# Ranked minibinder variants against a plasmid pRiA4b Orf3-like protein

The target was the plasmid pRiA4b Orf3-like domain-containing protein from Schleiferilactobacillus harbinensis.

Target sequence: MSKEKQYLQLKIQLQHEKPAVWRRVIVPDTMHLDQLHVVIQVVFAWDNSHIDQFWNTQSRDFLYVPYIDDDLPADQALTSKTMVWSALESGNLIYDFDFESELDQRIHLEKIVNADALTGQPAPRCIAGRGTNPYGDQEFDLDQINDRLKAAFLTENTVAQDCDLTEGNGYW

Starting binder sequence: RRSRENLTPTQRSVEKTKAQLRKEVEEAIGGEPSPKLEAFMIFQFSKLYHVPDLEERQKLAKEVKKNILAFYEILKAEEEAARQ

The predicted pose of the binder on its target:
Amino acid sequence: MSKEKQYLQLKIQLQHEKPAVWRRVIVPDTMHLDQLHVVIQVVFAWDNSHIDQFWNTQSRDFLYVPYIDDDLPADQALTSKTMVWSALESGNLIYDFDFESELDQRIHLEKIVNADALTGQPAPRCIAGRGTNPYGDQEFDLDQINDRLKAAFLTENTVAQDCDLTEGNGYW
Amino acid sequence: RRSRENLTPTQRSVEKTKAQLRKEVEEAIGGEPSPKLEAFMIFQFSKLYHVPDLEERQKLAKEVKKNILAFYEILKAEEEAARQ
Repeated sequence: MSKEKQYLQLKIQLQHEKPAVWRRVIVPDTMHLDQLHVVIQVVFAWDNSHIDQFWNTQSRDFLYVPYIDDDLPADQALTSKTMVWSALESGNLIYDFDFESELDQRIHLEKIVNADALTGQPAPRCIAGRGTNPYGDQEFDLDQINDRLKAAFLTENTVAQDCDLTEGNGYW
Repeated sequence: RRSRENLTPTQRSVEKTKAQLRKEVEEAIGGEPSPKLEAFMIFQFSKLYHVPDLEERQKLAKEVKKNILAFYEILKAEEEAARQ
């Protein structure tokens, strides 16, 4: 009972937009950065067409990446093996999508919450937001965002046969 | 700050796999994915990120495509049921 699930309340904001364009989401405290990537893409209606990475504002020379790439000149850790909570311990994260535009999104941990914050709905859940992503095609609509989050996080067991392992040598 | 001109060969290869998979899905369903299908595809495409080896990634892309098309059929059935 005292070990009930904990959740992270995150604010994710397009760093360069005025007026501010942001989303507030509740995610499991066990969520890894590769899953947070999916949340970000959905809540801002990105199309997941480009390479992405994370870095902490306090350690800009260290990258969180989907795979280790020896051609990158930085120290790296796998997003699939990095919890969101751990990555946020020393500061905010920046989500770097597409590299060539002002698309950077700042991620701030606002607080730790329990399941009551979900109001009986599944995580991840968007609970608030403002503005429309000018690079996306969809107006802000909280119900549509949450319907899409539900679709994005359907397990492989819901649609297809077992998902043996996404990496063949990894775990989640 | 990084830019697209500085993508590594593996980063470019991953982007090409994602672009090709999207084209194949669009061809199979005869159009652009619905918003729900797009959201499901985002998660499915993220699995390809973890596989830098092209041959292994291409094998995984086949399984990802199957998952996407299976979900498409579910959404199509739901739409047909809603019309009746």

All structures and binding effects described here were computed, and none was measured.

## Step 1: F43A, P52L

As long as F43A and P52L were included, predicted binding closely tracked that of the template (the best design so far, initially the starting binder). In binder helix 2, F43 had rested against target V38, A152 and F153, whereas alanine reached only A152. L52 grazed target I68 and D69, and binder T10 gained a hydrogen bond to D69, possibly offsetting the lost packing. Neither change was kept.

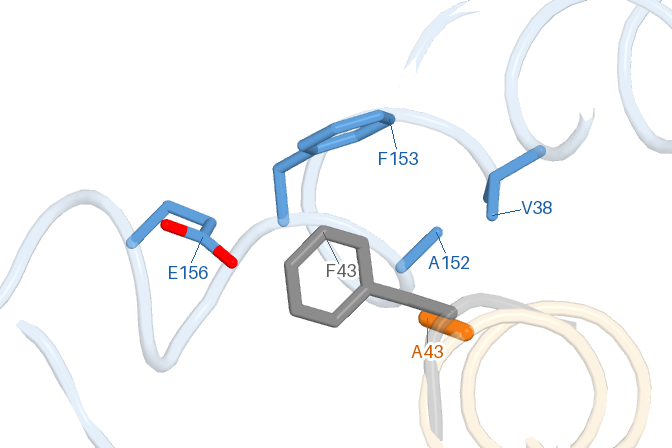
F43A beside target V38, A152 and F153, with the old side chain gray, the new one orange and target residues blue. Each close-up shows one of several predicted models, with close polar atoms joined by dashes; the description keeps to bonds found in a majority of the models.

## Step 2: R4K, L60T, A70V, F71W

The R4K, L60T, A70V, F71W variant had far lower predicted affinity than the template and was dropped. Lysine in the binder's N-terminal loop lost arginine's hydrogen bond to target H50. In helix 3, W71 retained target A151 and L154 but lost V159, while T60 and V70 made no lasting contact.

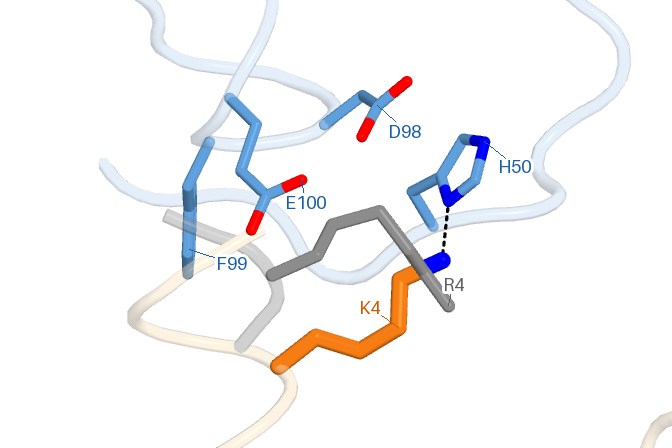
R4K near target H50, F99 and E100.

## Step 3: V14M, A39W, Y49I, V51Y

V14M, A39W, Y49I and V51Y in the binder greatly weakened predicted binding and were discarded. In the template, V14, A39 and Y49 lay against target Y67, R148 and P66, respectively. The variant could not be placed reliably, so crowding by tryptophan at the small alanine's site was only a possible cause.

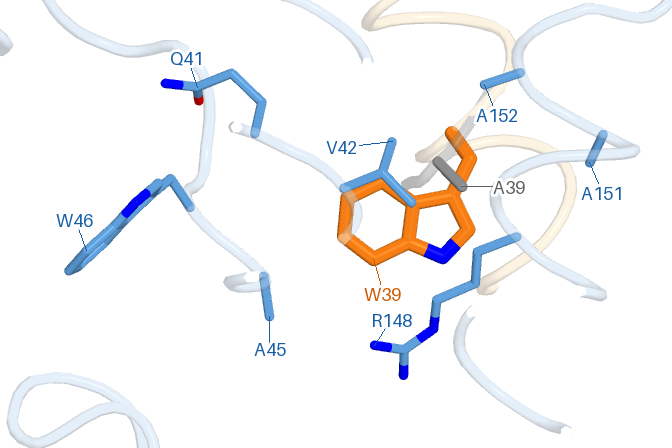
A39W among target V42, R148 and A151.

## Step 4: R2S, T10W, F43I, H50E

The predicted binding verdict for R2S, T10W, F43I and H50E: much worsened, leaving the template in place. Binder H50 had hydrogen-bonded to target D34, and glutamate put a probably repulsive negative charge there instead. I43 preserved phenylalanine's partners, W10 met target Y67, and S2 lost target L63.

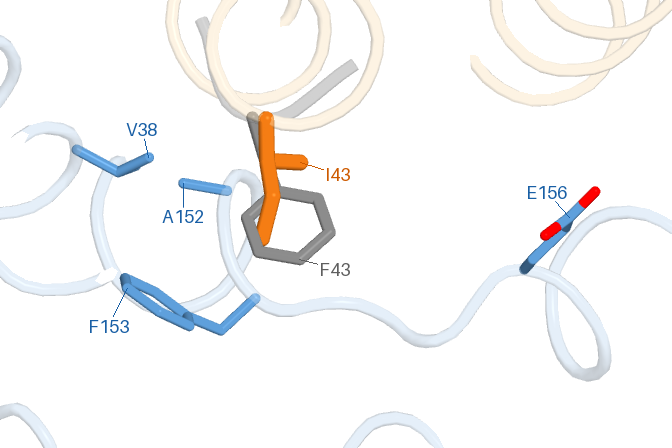
F43I with target V38, A152 and F153.

## Step 5: R1Y, P35S, F40W, Y49L

With R1Y, P35S, F40W and Y49L in place, predicted binding was stronger, and this variant became the template. In helix 2, S35 hydrogen-bonded to target R148, which proline's side chain could only lean on. W40 lay against target L154 and T155, L49 stayed on target P66, and Y1 traded a salt bridge with target D104 for contact with R60. The binder shifted, its T10, E15 and K18 gaining hydrogen bonds to target D69, H50 and N48, respectively. These polar contacts may have helped, although no change was isolated.

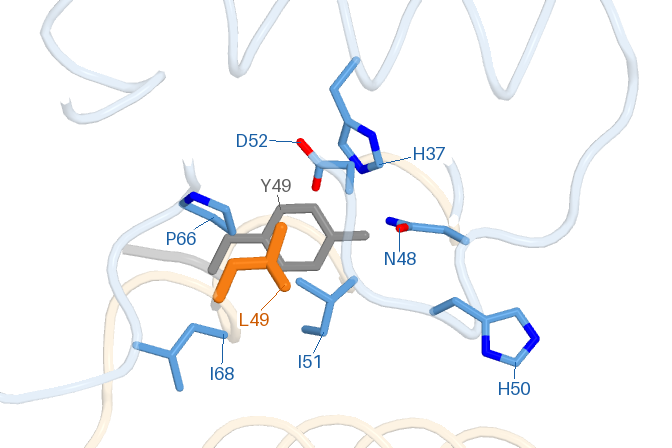
Y49L near target H37, D52 and P66.

## Step 6: K18Y, R22H, S35Q, I42L

The binder with K18Y, R22H, S35Q and I42L was a far weaker predicted hit than the template and was set aside. Binder K18 and R22 had hydrogen-bonded to the backbone of the target's D47–H50 loop, and I42 had nestled against target V38, Q41, V42 and N48. No dependable complex emerged, perhaps because several anchors were disturbed together.

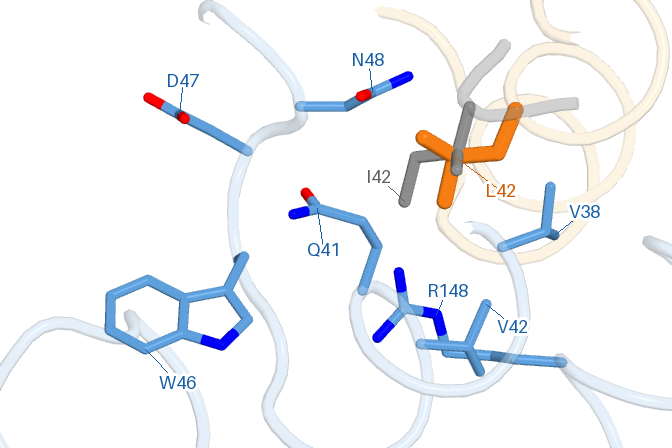
I42L among target V38, Q41, V42 and N48.

## Step 7: V14K, I42S, P52W, E78Y

Carrying V14K, I42S, P52W and E78Y, the binder was expected to fall far short of the template, which was retained. Its placement was uncertain. Serine probably underfilled the site of binder I42, while lysine introduced charge where V14 had touched the nonpolar target I51.

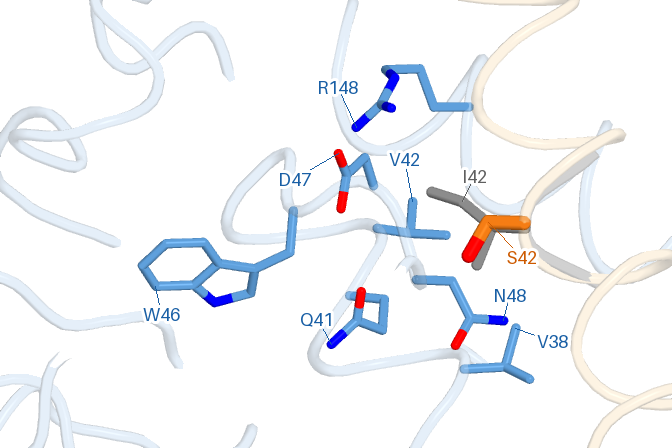
I42S laid onto the template's pose, with target V38, Q41 and V42.

## Step 8: E5Y, F43L

The computed affinity of the E5Y, F43L variant was lower than the template's, and it was not kept. Y5 hydrogen-bonded to target D96, and L43 added target V38 and W172 to its contact with A152. These gains did not explain the decline, though the binder moved and its E15 lost the hydrogen bond to target H50.

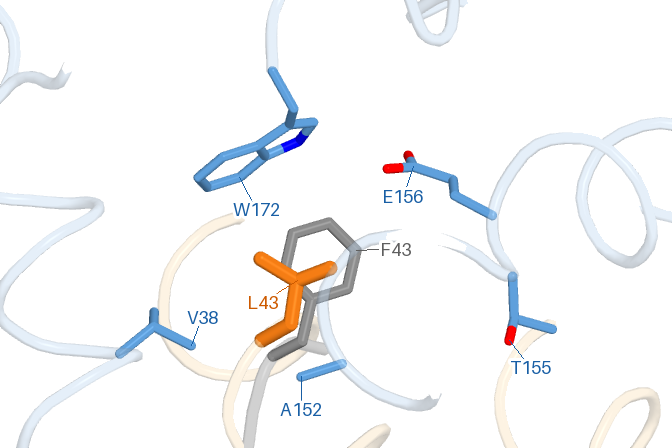
F43L beside target V38, A152 and W172.

## Step 9: E38P, I74E

E38P and I74E in the binder sharply weakened modelled binding and were discarded. Binder E38 had only brushed target D47 and R148, and I74 had no persistent partner. The variant gave no trustworthy structure of the complex, but proline, which lacks a backbone hydrogen-bond donor, may have disrupted helix 2.

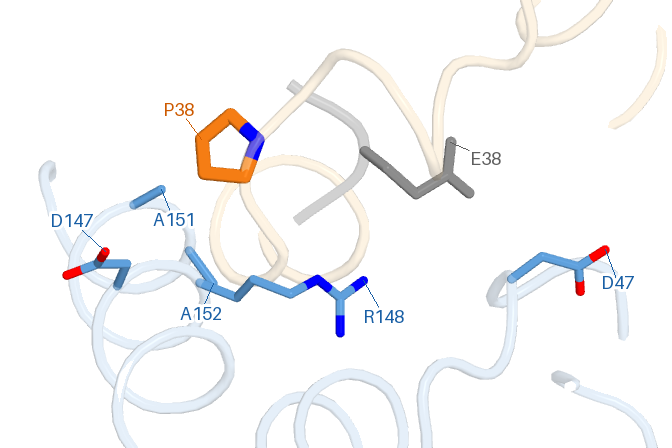
E38P laid onto the template's pose, near target D47 and R148.

## Step 10: V14A, E38D

The predicted binding verdict for V14A and E38D: worsened, so the template stood. Position 14 in helix 1 exchanged target I51 for Y67, and D38 formed a salt bridge with target R148. The binder repositioned and its E15 lost its hold on target H50, which may have outweighed the new charge pair.

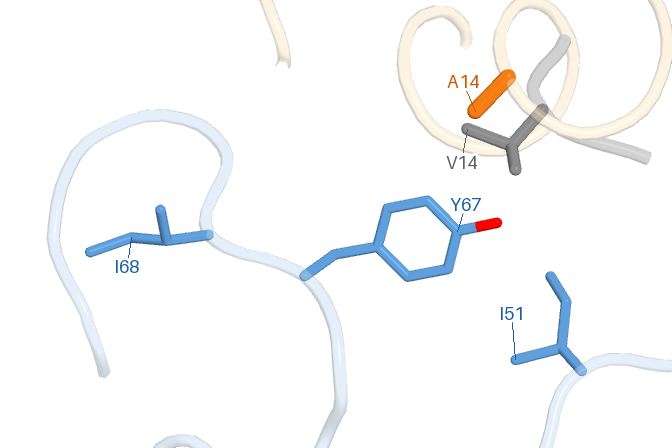
V14A with target I51, Y67 and I68.

## Step 11: S46Q, H50Q

With S46Q and H50Q in place, predicted binding was weaker than for the template, and neither was kept. Where serine had made only glancing contact, Q46 hydrogen-bonded to target H37, N48 and the D34 backbone. However, Q50 lost histidine's bond to the backbone of target P66, and binder E15 and K18 lost theirs to target H50, apparently a poor exchange.

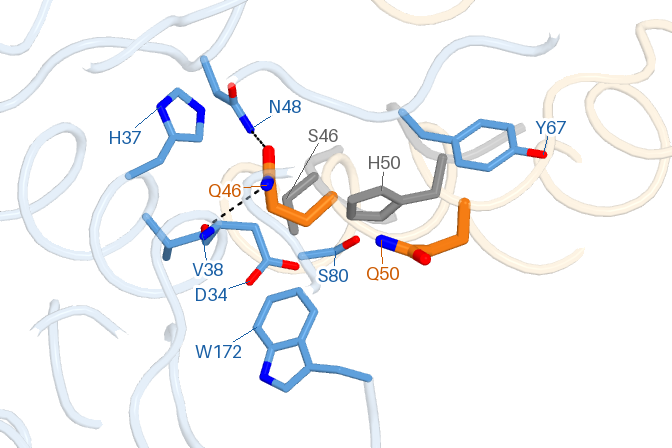
S46Q and H50Q near target D34, H37, N48 and S80.

## Step 12: R4M, E15N, A39Q, I74Q

The binder with R4M, E15N, A39Q and I74Q was a much weaker predicted hit and did not replace the template. Methionine could not reproduce R4's salt bridges with target D96 and D104, and asparagine may have been too short for E15's bonds to target H50 and I51. No reliable binding geometry was available to confirm this.

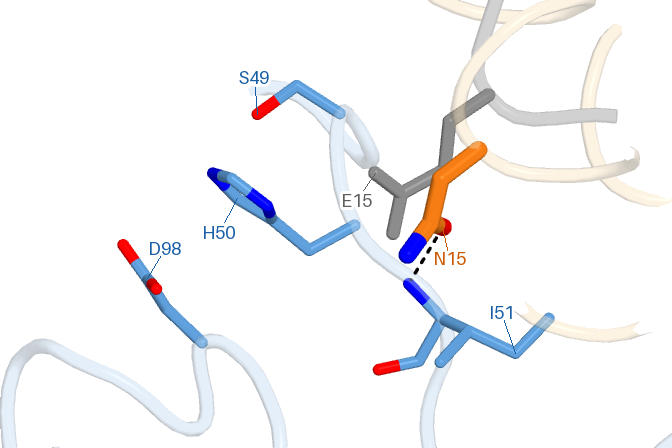
E15N beside target H50 and I51.

## Step 13: R4H, T8R, S46Y, E78K

As long as it carried R4H, T8R, S46Y and E78K, the binder was predicted to underperform the template by a wide margin, and the set was dropped. The complex was too uncertain to assign contacts. Histidine probably sacrificed R4's salt bridges, and tyrosine may have crowded target H37, V38 and N48, which serine had skimmed.

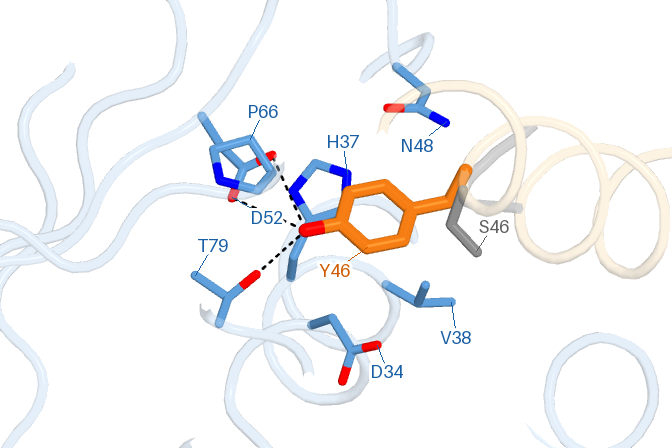
S46Y among target H37, V38 and N48.

## Step 14: Y1F, F45W

The Y1F, F45W variant's predicted affinity was far below that of the template, which remained. F1 lost tyrosine's contact with target R60, and W45 pressed more closely on target N48. Binder R22 also lost its bond to the backbone of target D47, suggesting that the larger ring disturbed the fit along this loop.

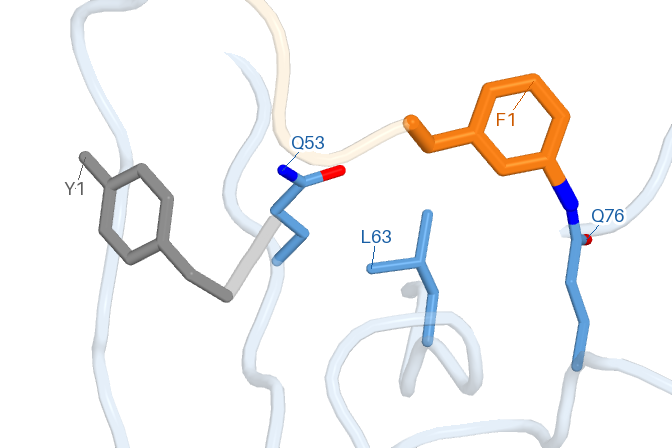
Y1F near target Q53, L63 and Q76, with the old binder laid onto the new pose.

## Step 15: R4Y, T10Y, A39Y, L49N

R4Y, T10Y, A39Y and L49N in the binder greatly reduced computed binding and were rejected. Y39 and N49 gained hydrogen bonds to target R148 and D52, but Y4 lost the salt bridges and Y10 the bond to target D69. The binder shifted, separating its I42, F43 and F71 from target V38, A152 and A151, respectively, a plausibly costly loss of hydrophobic packing.

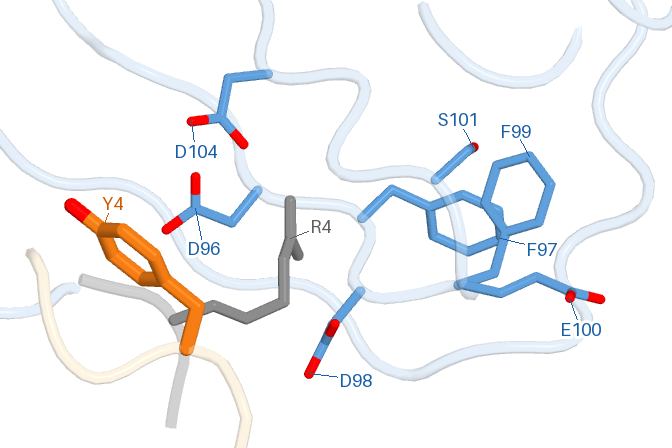
R4Y near target D96, F99 and D104.

## Step 16: K18I, W40F

The predicted binding verdict for K18I and W40F: improved, making this the template. I18 gave up lysine's hydrogen bonds to target N48 and H50, and the restored F40 met target A151 instead of L154 and T155. These local contacts did not explain the gain. Elsewhere, binder R4 bonded to target H50 and binder T8 settled against target D71 and L72, which may have contributed.

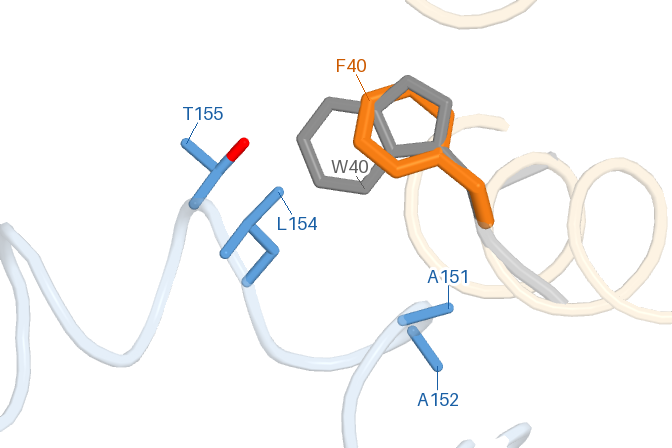
W40F with target A151, L154 and T155.

## Step 17: R2M, T8K, F40M, S46L

With R2M, T8K, F40M and S46L in place, modelled binding was far weaker, and the template was unchanged. K8 formed a salt bridge with target D71 but lacked threonine's hydrogen bond to D69 and contact with L72. M40 only grazed target A151, while M2 reached target Y67 and L46 met target D34 and Q35. The binder moved, possibly to accommodate the leucine.

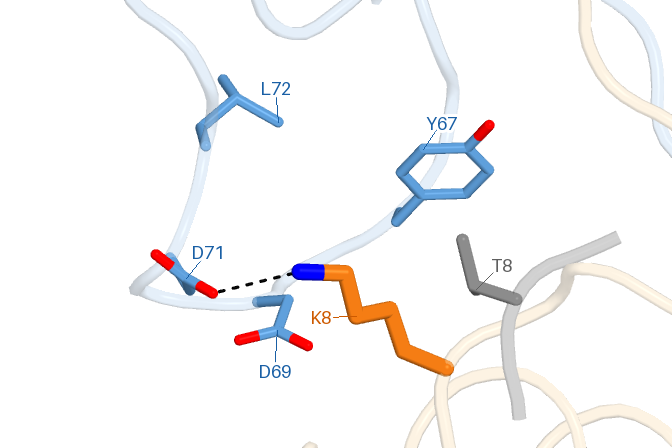
T8K beside target D69, D71 and L72.

## Step 18: Q11E, V14I, I18K, L49S

The binder with Q11E, V14I, I18K and L49S was a stronger predicted hit than the template and replaced it. K18 recovered its hydrogen bonds to target N48 and H50, I14 retained target I51 and Y67, and S49 kept target P66 but lost H37. E11 added packing against target Y67, although it sat near the like-charged D69. The restored bonds may have helped, but step 16 had improved while losing them.

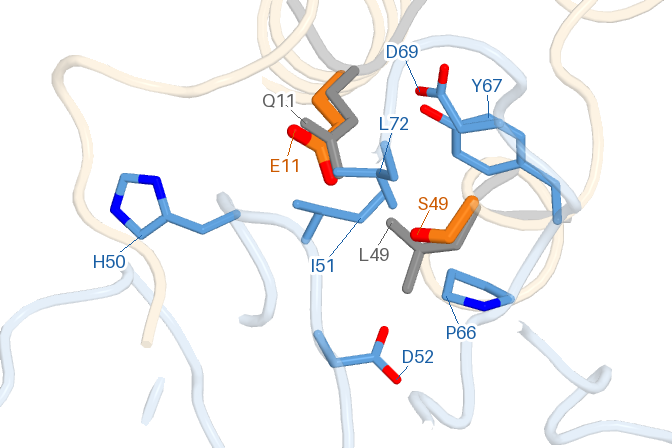
Q11E and L49S near target I51, P66, Y67 and D69.

## Combined changes: R1Y, Q11E, V14I, P35S, Y49S

The step 18 variant ranked highest, with a confidently modelled interface and predicted binding far better than the starting binder's.

Final binder sequence: YRSRENLTPTERSIEKTKAQLRKEVEEAIGGEPSSKLEAFMIFQFSKLSHVPDLEERQKLAKEVKKNILAFYEILKAEEEAARQ

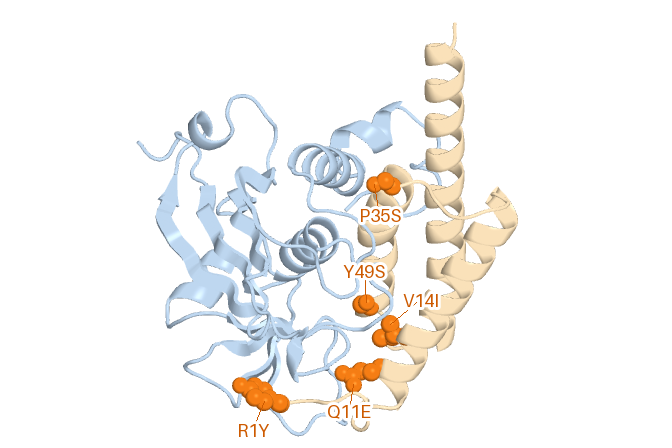
The whole final complex, with the target pale blue, the binder pale orange and side chains differing from the start as orange spheres.

Because changes always came in groups, preferences at single positions remained inferences. The predictions favored a hydrophobic face on binder helix 2, with isoleucine at 42 against target V38, Q41 and V42, and phenylalanines at 40 and 43, although alanine at 43 was tolerated alongside P52L. They also favored a branched aliphatic residue at binder position 14, against target I51 and Y67.

Around this packing, the predictions favored hydrogen-bonding side chains: binder R4 and E15 for target H50, T8 for target D69, R22 for the target D47 backbone, S35 for target R148, and binder H50 for the target P66 backbone. Binder K18 suited the target's N48 loop but was dispensable, and position 49 accepted leucine or serine.

The predictions disfavored variants that enlarged binder A39 or S46, replaced R4 or I42, put proline at 38, or set an acidic side chain beside target D34.